The target is a threonine/serine exporter family protein from Enterocloster aldenensis, or possibly one domain of it. The site lies where helices meet neighbouring loops and strands, and it mixes exposed backbone with tyrosines and charged side chains. The binder is a nanobody of 126 residues.

Target sequence: MEVSRYLDLFVDIGQAMLEAGAGIHRVEDTIYRLCGAYGLGRADIFAIRSLILVTIREDTGKSYTDSRRIYGIGTNMARLEELNALSRYICRERPEAAEIDSEKGRMRGEEDEGKI

Starting nanobody: QVQLVESGGGPVEAGGSLRLSCAASGRTKSIILMAWFRQAPGKEREFLSVLNWNLGTTSIADSVKGRFTMSRDPAKITVYLQMNGLKPEDTAVYYCAAITTASGGFRSSASLYSDWGQGTQVTVSS

The two are predicted to dock like this:
């Protein structure tokens, strides 16, 4: 449950980065570092322009997989800077999942940022 | 950059129980994982259990599942290894270890652990 929740949040960040125009290697590195910061286990990350696939393997053979189909990629440097800053913050401070959820909601451009 | 101090080891008869403690000090906010390993003479260090500090979850090696339990006291920044049903083959030096730098490897790999205690001897007599 907890591993899957954090994995989902981290893949959300990677997806947002890819949609904002981040390079594939940067997206994979970001997810890898986030998973490592929380000690989730061995992360294997595969991203292409249309798909992000992540598997976390625990020492006991249990694994957790999350995948995201990517429908569109743009260029948004401001958003990319925000996502990079968020990922660095998460790796440094290791906030609880609820705080990560709150920050992602704010960055999606809700009412106060004028985006839906 | 944490200091780890194990205690609670010693002689015990087969079938007996011991509870090991490992107190952490120093830069304890950097702790990501804490783990127990053991090393019998002439053998490599063997992974026993790991606790994820942020998630509070534990995982235990199959070889000791059902007999050993890992736990923590967050207020004392201490982890424990409760060892029941001890056997002569459990005789070893028991080590506490911590990961304080993000890593993507298997948590059972001793090479990923940055900080180690000095170890405590457990001797199980038949």
């Amino acid at each position: 449950m907890e591993v899957s929740r954090y994995l989902d949040l981290f893949v959300d960040i990677g997806q947002a980065m890819l949609e904002a125009g981040a390079g594939i290697h940067r997206v994979e590195d970001t997810i890898y570092r986030l998973c490592g910061a929380y000690g989730l286990g061995r992360a294997d990350i595969f991203a292409i322009r249309s798909l992000i696939l992540v598997t976390i393997r625990e020492d006991t053979g249990k694994s957790y997989t999350d995948s995201r189909r990517i429908y569109g990629i743009g260029t948004n440097m401001a958003r990319l800077e925000e996502l990079n800053a968020l990922s660095r913050y998460i790796c440094r401070e290791r906030p609880e999942a609820a705080e990560i959820d709150s920050e992602k909601g704010r960055m999606r451009g809700e009412e106060d940022e004028g985006k839906i | 950059q944490v200091q780890l101090v194990e205690s609670g080891g010693g002689p015990v008869e087969a079938g007996g129980s011991l509870r090991l403690s490992c107190a952490a000090s120093g830069r304890t906010k950097s702790i990501i994982l804490m783990a127990w390993f053991r090393q019998a003479p002439g053998k490599e260090r063997e992974f026993l259990s790991v606790l994820n500090w942020n998630l509070g979850t534990t995982s235990i090696a199959d070889s000791v599942k059902g007999r050993f339990t890992m736990s923590r006291d967050p207020a004392k920044i201490t982890v424990y290894l409760q060892m029941n049903g001890l056997k002569p083959e459990d005789t070893a030096v028991y080590y506490c270890a911590a990961i304080t730098t993000a890593s993507g490897g298997f948590r059972s790999s001793a090479s990923l652990y940055s900080d180690w205690g000095q170890g405590t001897q457990v001797t199980v007599s038949s």

Residues are numbered sequentially along each chain, not by an antibody scheme, and all mutations are in the binder. Every structure and outcome here is a computed prediction, with no binding measured.

At the outset, the binder's CDR1 loop lies by target Ala37 and Arg94. CDR2 reaches target Glu2, Tyr6, Tyr38, Gly39 and Arg94, while CDR3 runs from target Gly36 across to Asp59. The starting design is the first running best.

## Candidate 1

Q: Binder Trp53, in CDR2, has no consistent contact with the target. What does Trp53Leu do?

A: The ranking is essentially unchanged, and the running best stays. Leu53 makes no lasting contact either, although binder Leu55 picks up target Tyr38 and Leu40, and binder Asn54 bonds to the target's Arg94 backbone. The large ring appears dispensable.

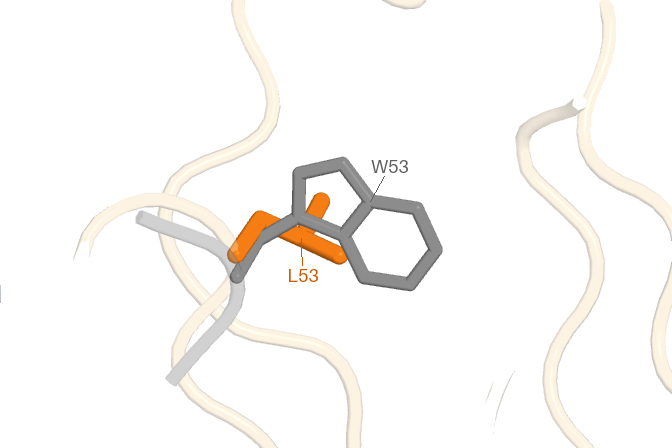
Trp53Leu, with no target residue near enough to draw; close-ups show the old side chain in gray, the new in orange and target residues in blue. Only one of the repeated predictions is pictured each time, with dashes for its possible hydrogen bonds; the text counts only contacts that most of the models share.

## Candidate 2

Q: Binder Leu55, in CDR2, rests against target Glu2 and Tyr6. How does Leu55Ile compare?

A: The modelled interaction holds about level, so the mutation is not kept. Ile55 touches the same residues, as might be expected of an equally large, equally hydrophobic side chain.

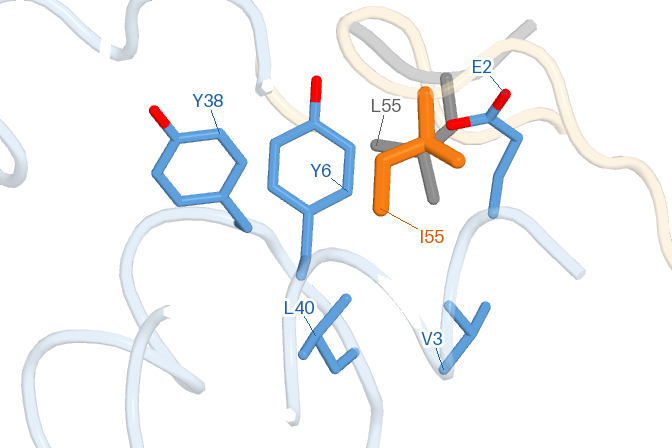
Leu55Ile beside target Glu2, Val3, Tyr6, Tyr38 and Leu40.

## Candidate 3

Q: Binder Leu55 touches target Glu2 and Tyr6. In CDR3, Arg107 lies against target Gly41, forms salt bridges with Glu58 and Asp59, and bonds to Asp59 through its backbone. What follows from Leu55Phe with Arg107Gln?

A: The pair is predicted to weaken binding greatly and is discarded. The binder cannot be placed reliably. Glutamine lacks the charge for salt bridges, and phenylalanine may crowd position 55, but their effects cannot be separated.

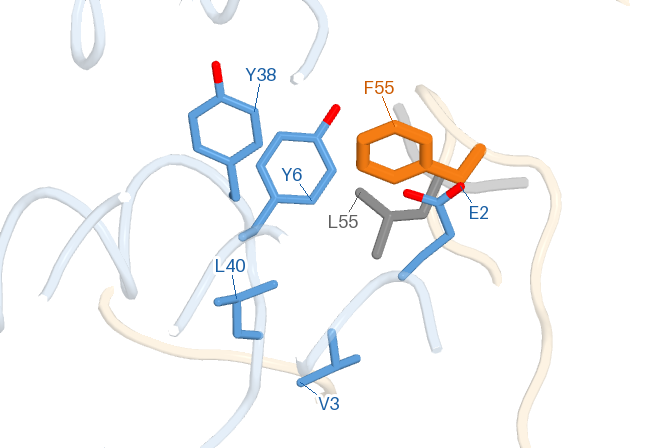
Leu55Phe laid onto the earlier design's pose, near target Tyr6, Tyr38 and Leu40.

## Candidate 4

Q: Binder Ile32, in CDR1, contacts target Ala37, and Gly105, in CDR3, grazes target Gly41 and Arg42. How do Ile32Gln and Gly105Thr fare?

A: They rank far lower and are dropped. No trustworthy pose emerges. A long polar side chain may fit poorly by target Ala37, or CDR3 may need the flexibility of glycine.

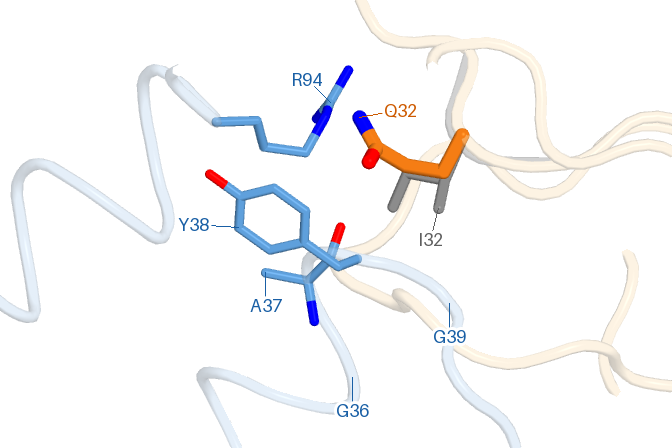
Ile32Gln overlaid on the earlier design's pose, near target Ala37, Tyr38 and Arg94.

## Candidate 5

Q: Binder Asn54, in CDR2, touches and hydrogen bonds to target Arg94. Ala102, in CDR3, sits against target Gly36 and Ala37. What comes of Asn54Val with Ala102Phe?

A: The modelled interaction gets stronger, and this becomes the running best. Val54 gives up the hydrogen bond but nestles against target Tyr38 and Arg94, while Phe102 covers target Gly39. Contacts with target Glu2 (from Leu55) and Arg42 (from Phe106) fade. Burying more nonpolar surface plausibly helps, though neither mutation can be credited alone.

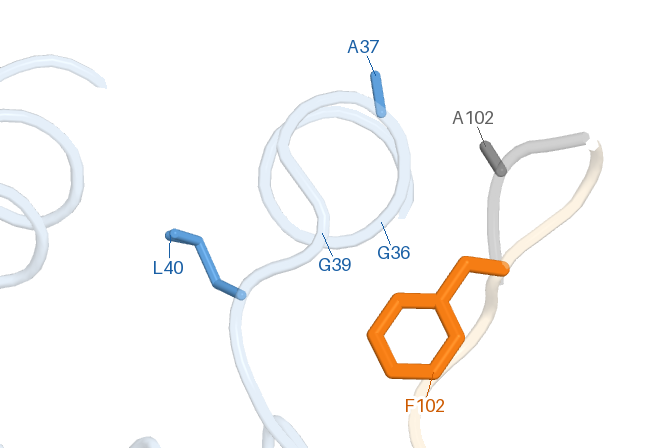
Ala102Phe beside target Gly36, Ala37, Gly39 and Leu40.

## Candidate 6

Q: Binder Lys29, in CDR1, bonds through its backbone to target Arg94, and Phe102 covers target Gly39. What is the effect of Lys29Glu with Phe102Ser?

A: This candidate ranks lower and is set aside. Glu29 keeps the backbone bond. Ser102 touches target Gly36 and bonds to the Ala37 backbone, while binder Arg107 stops resting against target Asp59. The new bond may not repay the lost aromatic surface, although the charge reversal could also contribute.

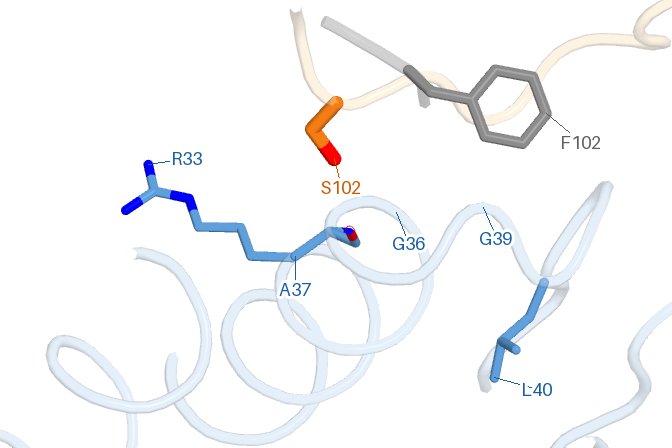
Phe102Ser near target Arg33, Gly36, Ala37 and Gly39.

## Candidate 7

Q: Binder Ile32 contacts target Ala37. Ser103, in CDR3, touches target Tyr32 and bonds to it through its own backbone. What happens with Ile32Glu and Ser103Asn?

A: Predicted binding weakens sharply, and the running best stands. The binder's placement becomes uncertain. Burying a charge beside target Ala37 could be costly, as could enlarging residue 103.

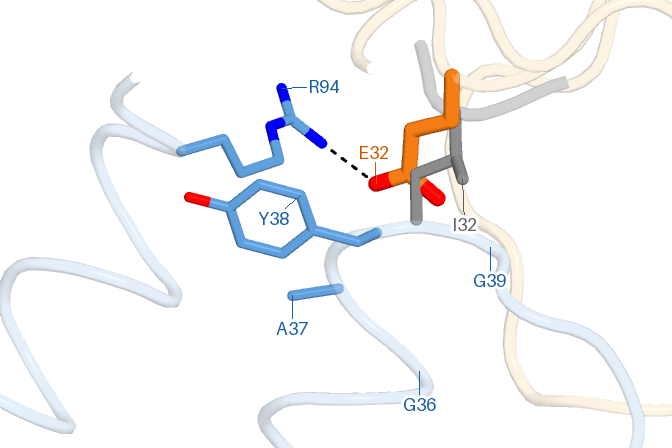
Ile32Glu near target Ala37, Tyr38 and Arg94.

## Candidate 8

Q: Binder Ile32 leans on target Ala37. What does Ile32Thr do by itself?

A: It makes little difference to the ranking, and Ile32 is retained. Thr32 exchanges the Ala37 contact for a hydrogen bond to target Arg94. Polarity is thus tolerated here, perhaps because threonine is compact and, like isoleucine, branches next to the backbone.

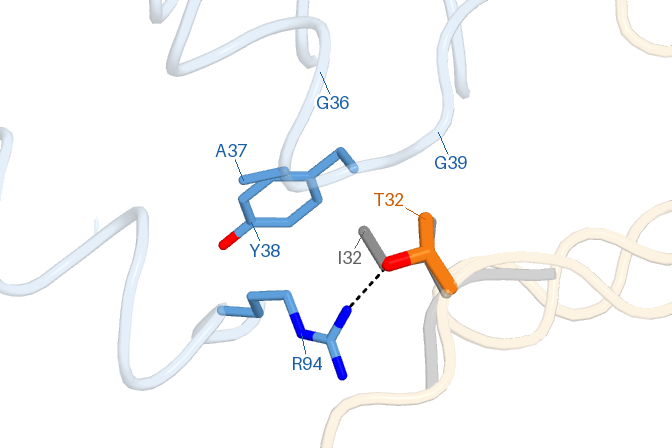
Ile32Thr beside target Ala37, Tyr38 and Arg94.

## Candidate 9

Q: Binder Ser30, in CDR1, only brushes target Arg94. Asn52, in CDR2, hydrogen bonds to the backbone of target Tyr38 and Gly39. How do Ser30Asp and Asn52Ser perform?

A: The modelled interaction gets weaker, so neither is kept. Asp30 remains marginal to target Arg94, and Ser52 bonds to Tyr38 but not Gly39. Binder Leu33, Phe102 and Phe106 gain contacts with target Gly39, Gly36 and Arg42, respectively, without making up the loss. Serine may be too short to bridge the backbone as the amide does.

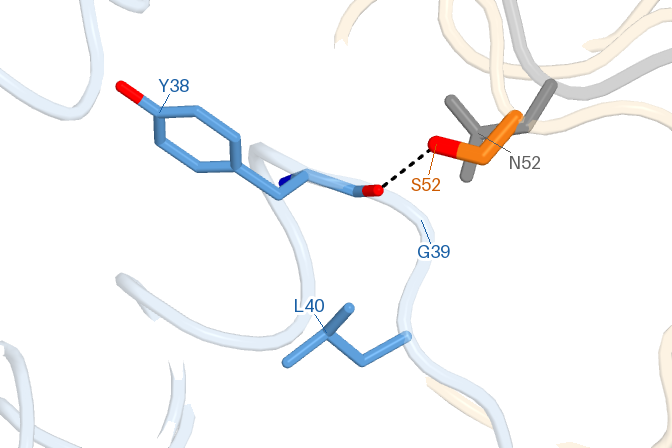
Asn52Ser beside target Tyr38, Gly39 and Leu40.

## Candidate 10

Q: Binder Ile32 touches target Ala37, and Ser103 lies against target Tyr32 with a backbone hydrogen bond. Where do Ile32Leu and Ser103Gly rank?

A: Lower, leaving the running best in place. Leu32 spreads over target Ala37, Tyr38, Gly39 and Arg94. Gly103 keeps the bond to target Tyr32 but loses the packing. The backbone bonds to target Arg94 shift from binder Lys29 and Ile31 to Ser30 and Thr100. Leucine may displace CDR1, or glycine may loosen CDR3; broader contact does not guarantee a better design.

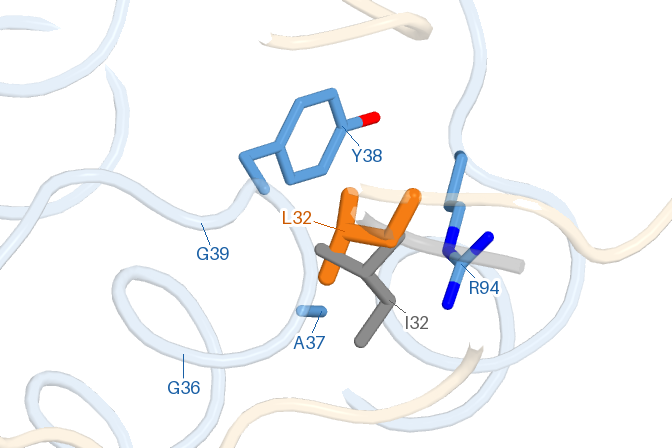
Ile32Leu among target Ala37, Tyr38, Gly39 and Arg94.

## Candidate 11

Q: Binder Ile32 meets target Ala37, while binder Ser59, in CDR2, just skims target Thr60. What results from Ile32Phe with Ser59Lys?

A: The candidate ranks much lower and is not carried forward. It has no dependable pose. The ring may be too bulky for position 32, though the long, charged lysine could equally be responsible.

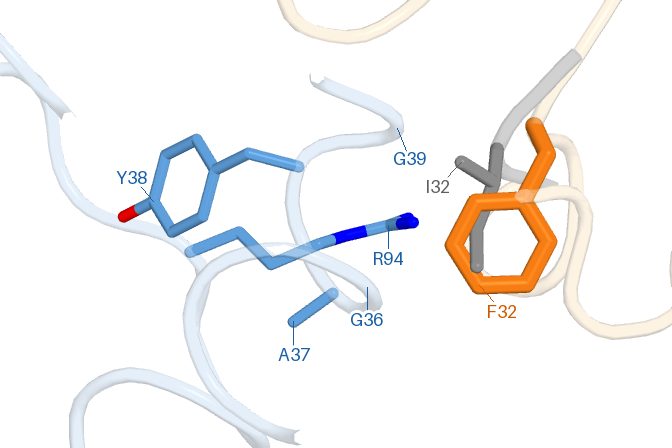
Ile32Phe near target Gly36, Ala37, Tyr38 and Arg94.

## Candidate 12

Q: Binder Trp53 has no stable target contact, and Gly104, in CDR3, grazes target Gly41 and Arg42. What do Trp53Leu and Gly104Asn do together?

A: They are predicted to strengthen binding, and both enter the running best. Leu53 stays clear of the target. Asn104 lies against target Tyr32 and hydrogen bonds to it and to the Ala43 backbone. Binder Phe102 moves from target Gly39 to Tyr32 and Arg33, and Leu55 gains target Leu40. Binder Ile31 loses its bond to target Arg94, and Arg107 its packing with Asp59. Since Trp53Leu alone was neutral in the starting design, the amide at 104 is the likelier cause.

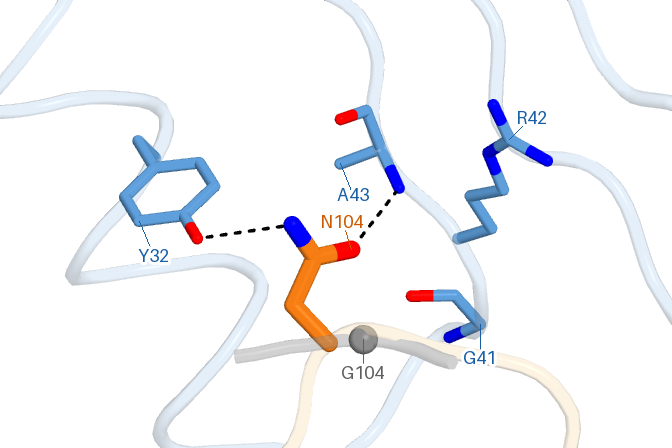
Gly104Asn beside target Tyr32, Gly41, Arg42 and Ala43.

## Candidate 13

Q: In CDR3, binder Thr101 bonds through its backbone to target Arg94, and Gly105 lightly touches target Gly41 and Arg42. How do Thr101Glu and Gly105Glu fare?

A: The modelled interaction gets weaker, and the pair is dropped. Neither glutamate holds a target contact, despite the nearby arginines. Binder Asn104 gains target Arg42, but Phe102 loses target Arg33 and Ser103 loses its backbone bond with target Gly36. The mutations may unsettle the loop without providing any salt bridge.

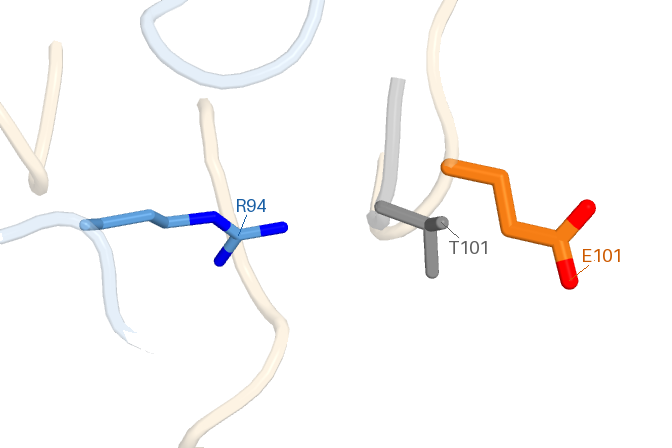
Thr101Glu near target Arg94.

## Candidate 14

Q: Binder Leu55 now contacts target Tyr6 and Leu40. What does Leu55Ile do in this setting?

A: It ranks higher and becomes the running best. Ile55 keeps those contacts and adds target Tyr38, apparently filling the hydrophobic patch more snugly. The same mutation was neutral in candidate 2, so its value seems to depend on the changes made since, perhaps including the neighbouring Val54.

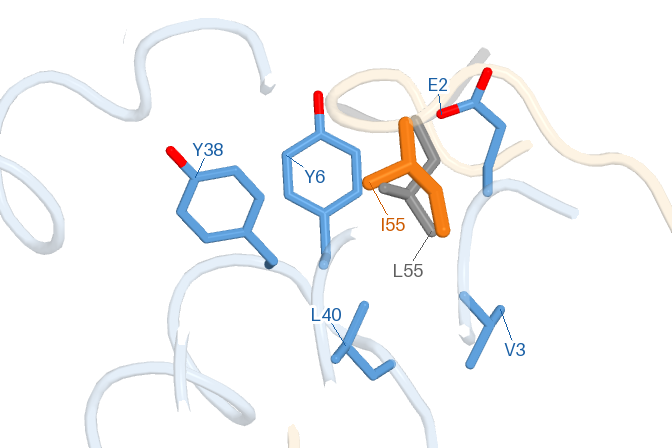
Leu55Ile among target Tyr6, Tyr38 and Leu40.

## Candidate 15

Q: Binder Ser30 brushes target Arg94, and Ser103 shares a backbone-to-backbone hydrogen bond with target Gly36. What follows from Ser30Trp with Ser103Arg?

A: This pairing is predicted to weaken binding and is not adopted. Trp30 finds target Arg92, but Arg103 only skims target Tyr32, without the Gly36 bond. Binder Thr101 and Asn104 also lose their bonds to target Arg94 and Tyr32, respectively. The added bulk may push CDR3 out of position.

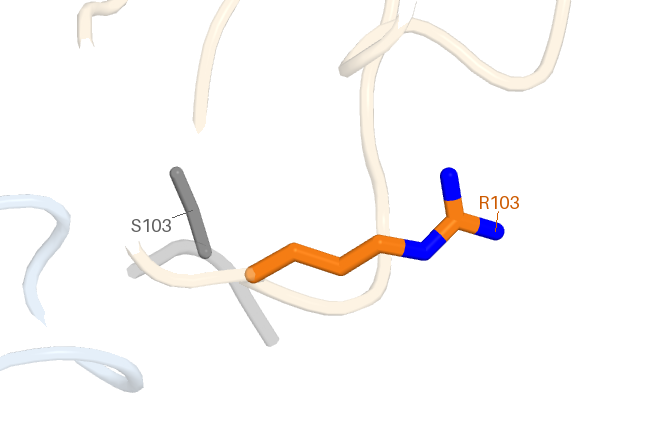
Ser103Arg, with the old binder laid onto the new pose and no target residue near enough to draw.

## Candidate 16

Q: Binder Asn104 rests on target Tyr32 and hydrogen bonds to it and to the Ala43 backbone. What does Asn104Arg do?

A: The modelled interaction gets much weaker, so Asn104 stays. Arg104 still touches target Tyr32 but makes neither bond. Binder Phe102 loses target Tyr32 and Arg33, and Thr101 loses target Arg94, although Arg107 regains a backbone bond to target Asp59. This single mutation suggests that a short amide anchors the loop in a way that a long cation cannot.

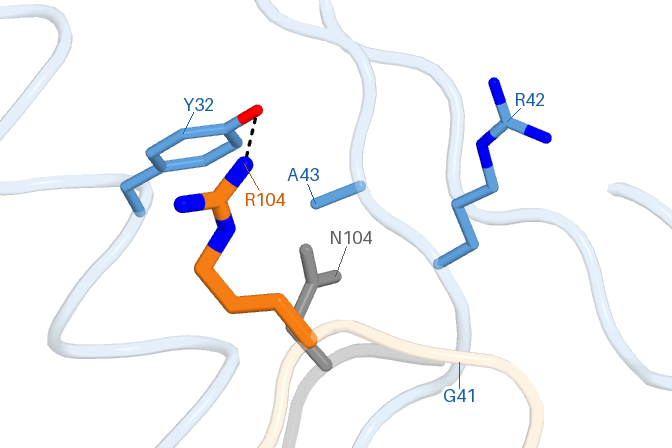
Asn104Arg near target Tyr32, Arg42 and Ala43.

## Candidate 17

Q: Binder Ile55 contacts target Tyr6, Tyr38 and Leu40, and Thr101 bonds through its backbone to target Arg94. What is the effect of Ile55Leu with Thr101Pro?

A: The candidate ranks far lower and is discarded. Leu55 retains only target Tyr6, and Pro101 merely grazes target Arg94. Binder Phe102 and Ser103 lose their hold on target Gly36, and Phe102 also leaves target Tyr32. New backbone bonds from binder Lys29 to target Arg94 and from Arg107 to target Asp59 do not compensate. Rigid proline may distort CDR3, compounding the reversal of a favorable mutation.

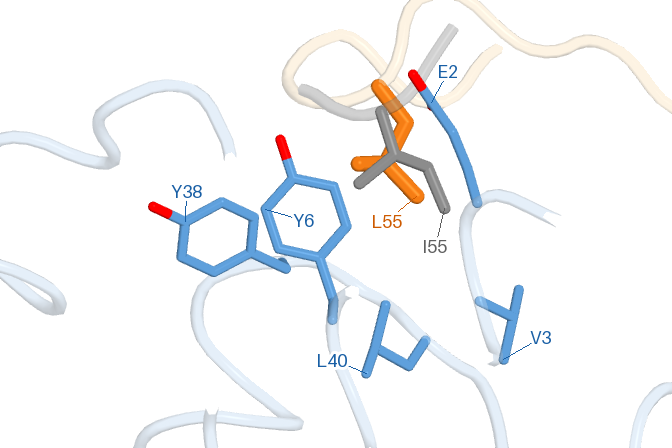
Ile55Leu beside target Tyr6, Tyr38 and Leu40.

## The overall best

Candidate 14 is the overall best, carrying Trp53Leu, Asn54Val, Leu55Ile, Ala102Phe and Gly104Asn. It ranks far higher than the start, and its interface is predicted with confidence.

Final nanobody: QVQLVESGGGPVEAGGSLRLSCAASGRTKSIILMAWFRQAPGKEREFLSVLNLVIGTTSIADSVKGRFTMSRDPAKITVYLQMNGLKPEDTAVYYCAAITTFSNGFRSSASLYSDWGQGTQVTVSS

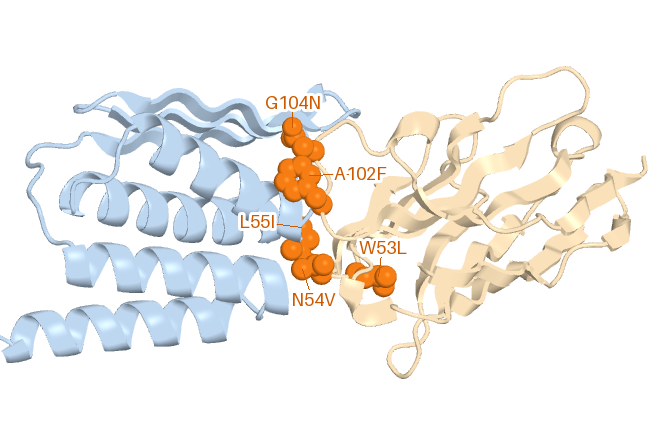
The final complex, with the target pale blue, the binder pale orange and side chains that differ from the start as orange spheres.

## What this target wants

In CDR2, the predictions favor branched hydrophobic side chains: Val54 against target Tyr38 and Arg94, and Ile55 against target Tyr6, Tyr38 and Leu40. Binder Asn52 supplies an amide for the backbone of target Tyr38 and Gly39. In CDR1, position 32 appears to suit compact, branched isoleucine or threonine near target Ala37 and Arg94.

In CDR3, they favor an aromatic ring at 102, over target Tyr32, Arg33 and Gly36, and a short amide at 104, bonding to target Tyr32 and the Ala43 backbone. Binder Thr101 and Ser103 hold backbone bonds to target Arg94 and Gly36. Binder Phe106 covers target Arg42, Arg57, Glu58 and Asp59, and Ser108 bonds to Asp59, though neither was varied.

The clearest thing to avoid is arginine at binder position 104. Evidence from paired mutations also argues, less firmly, against longer or bulkier residues at 32 and 103, serine at 52 or 102, proline or glutamate at 101, and replacing Gly105. Acidic residues placed near the target's arginines bring no predicted gain in these candidates; close hydrophobic fit and well-placed neutral hydrogen bonds rank better.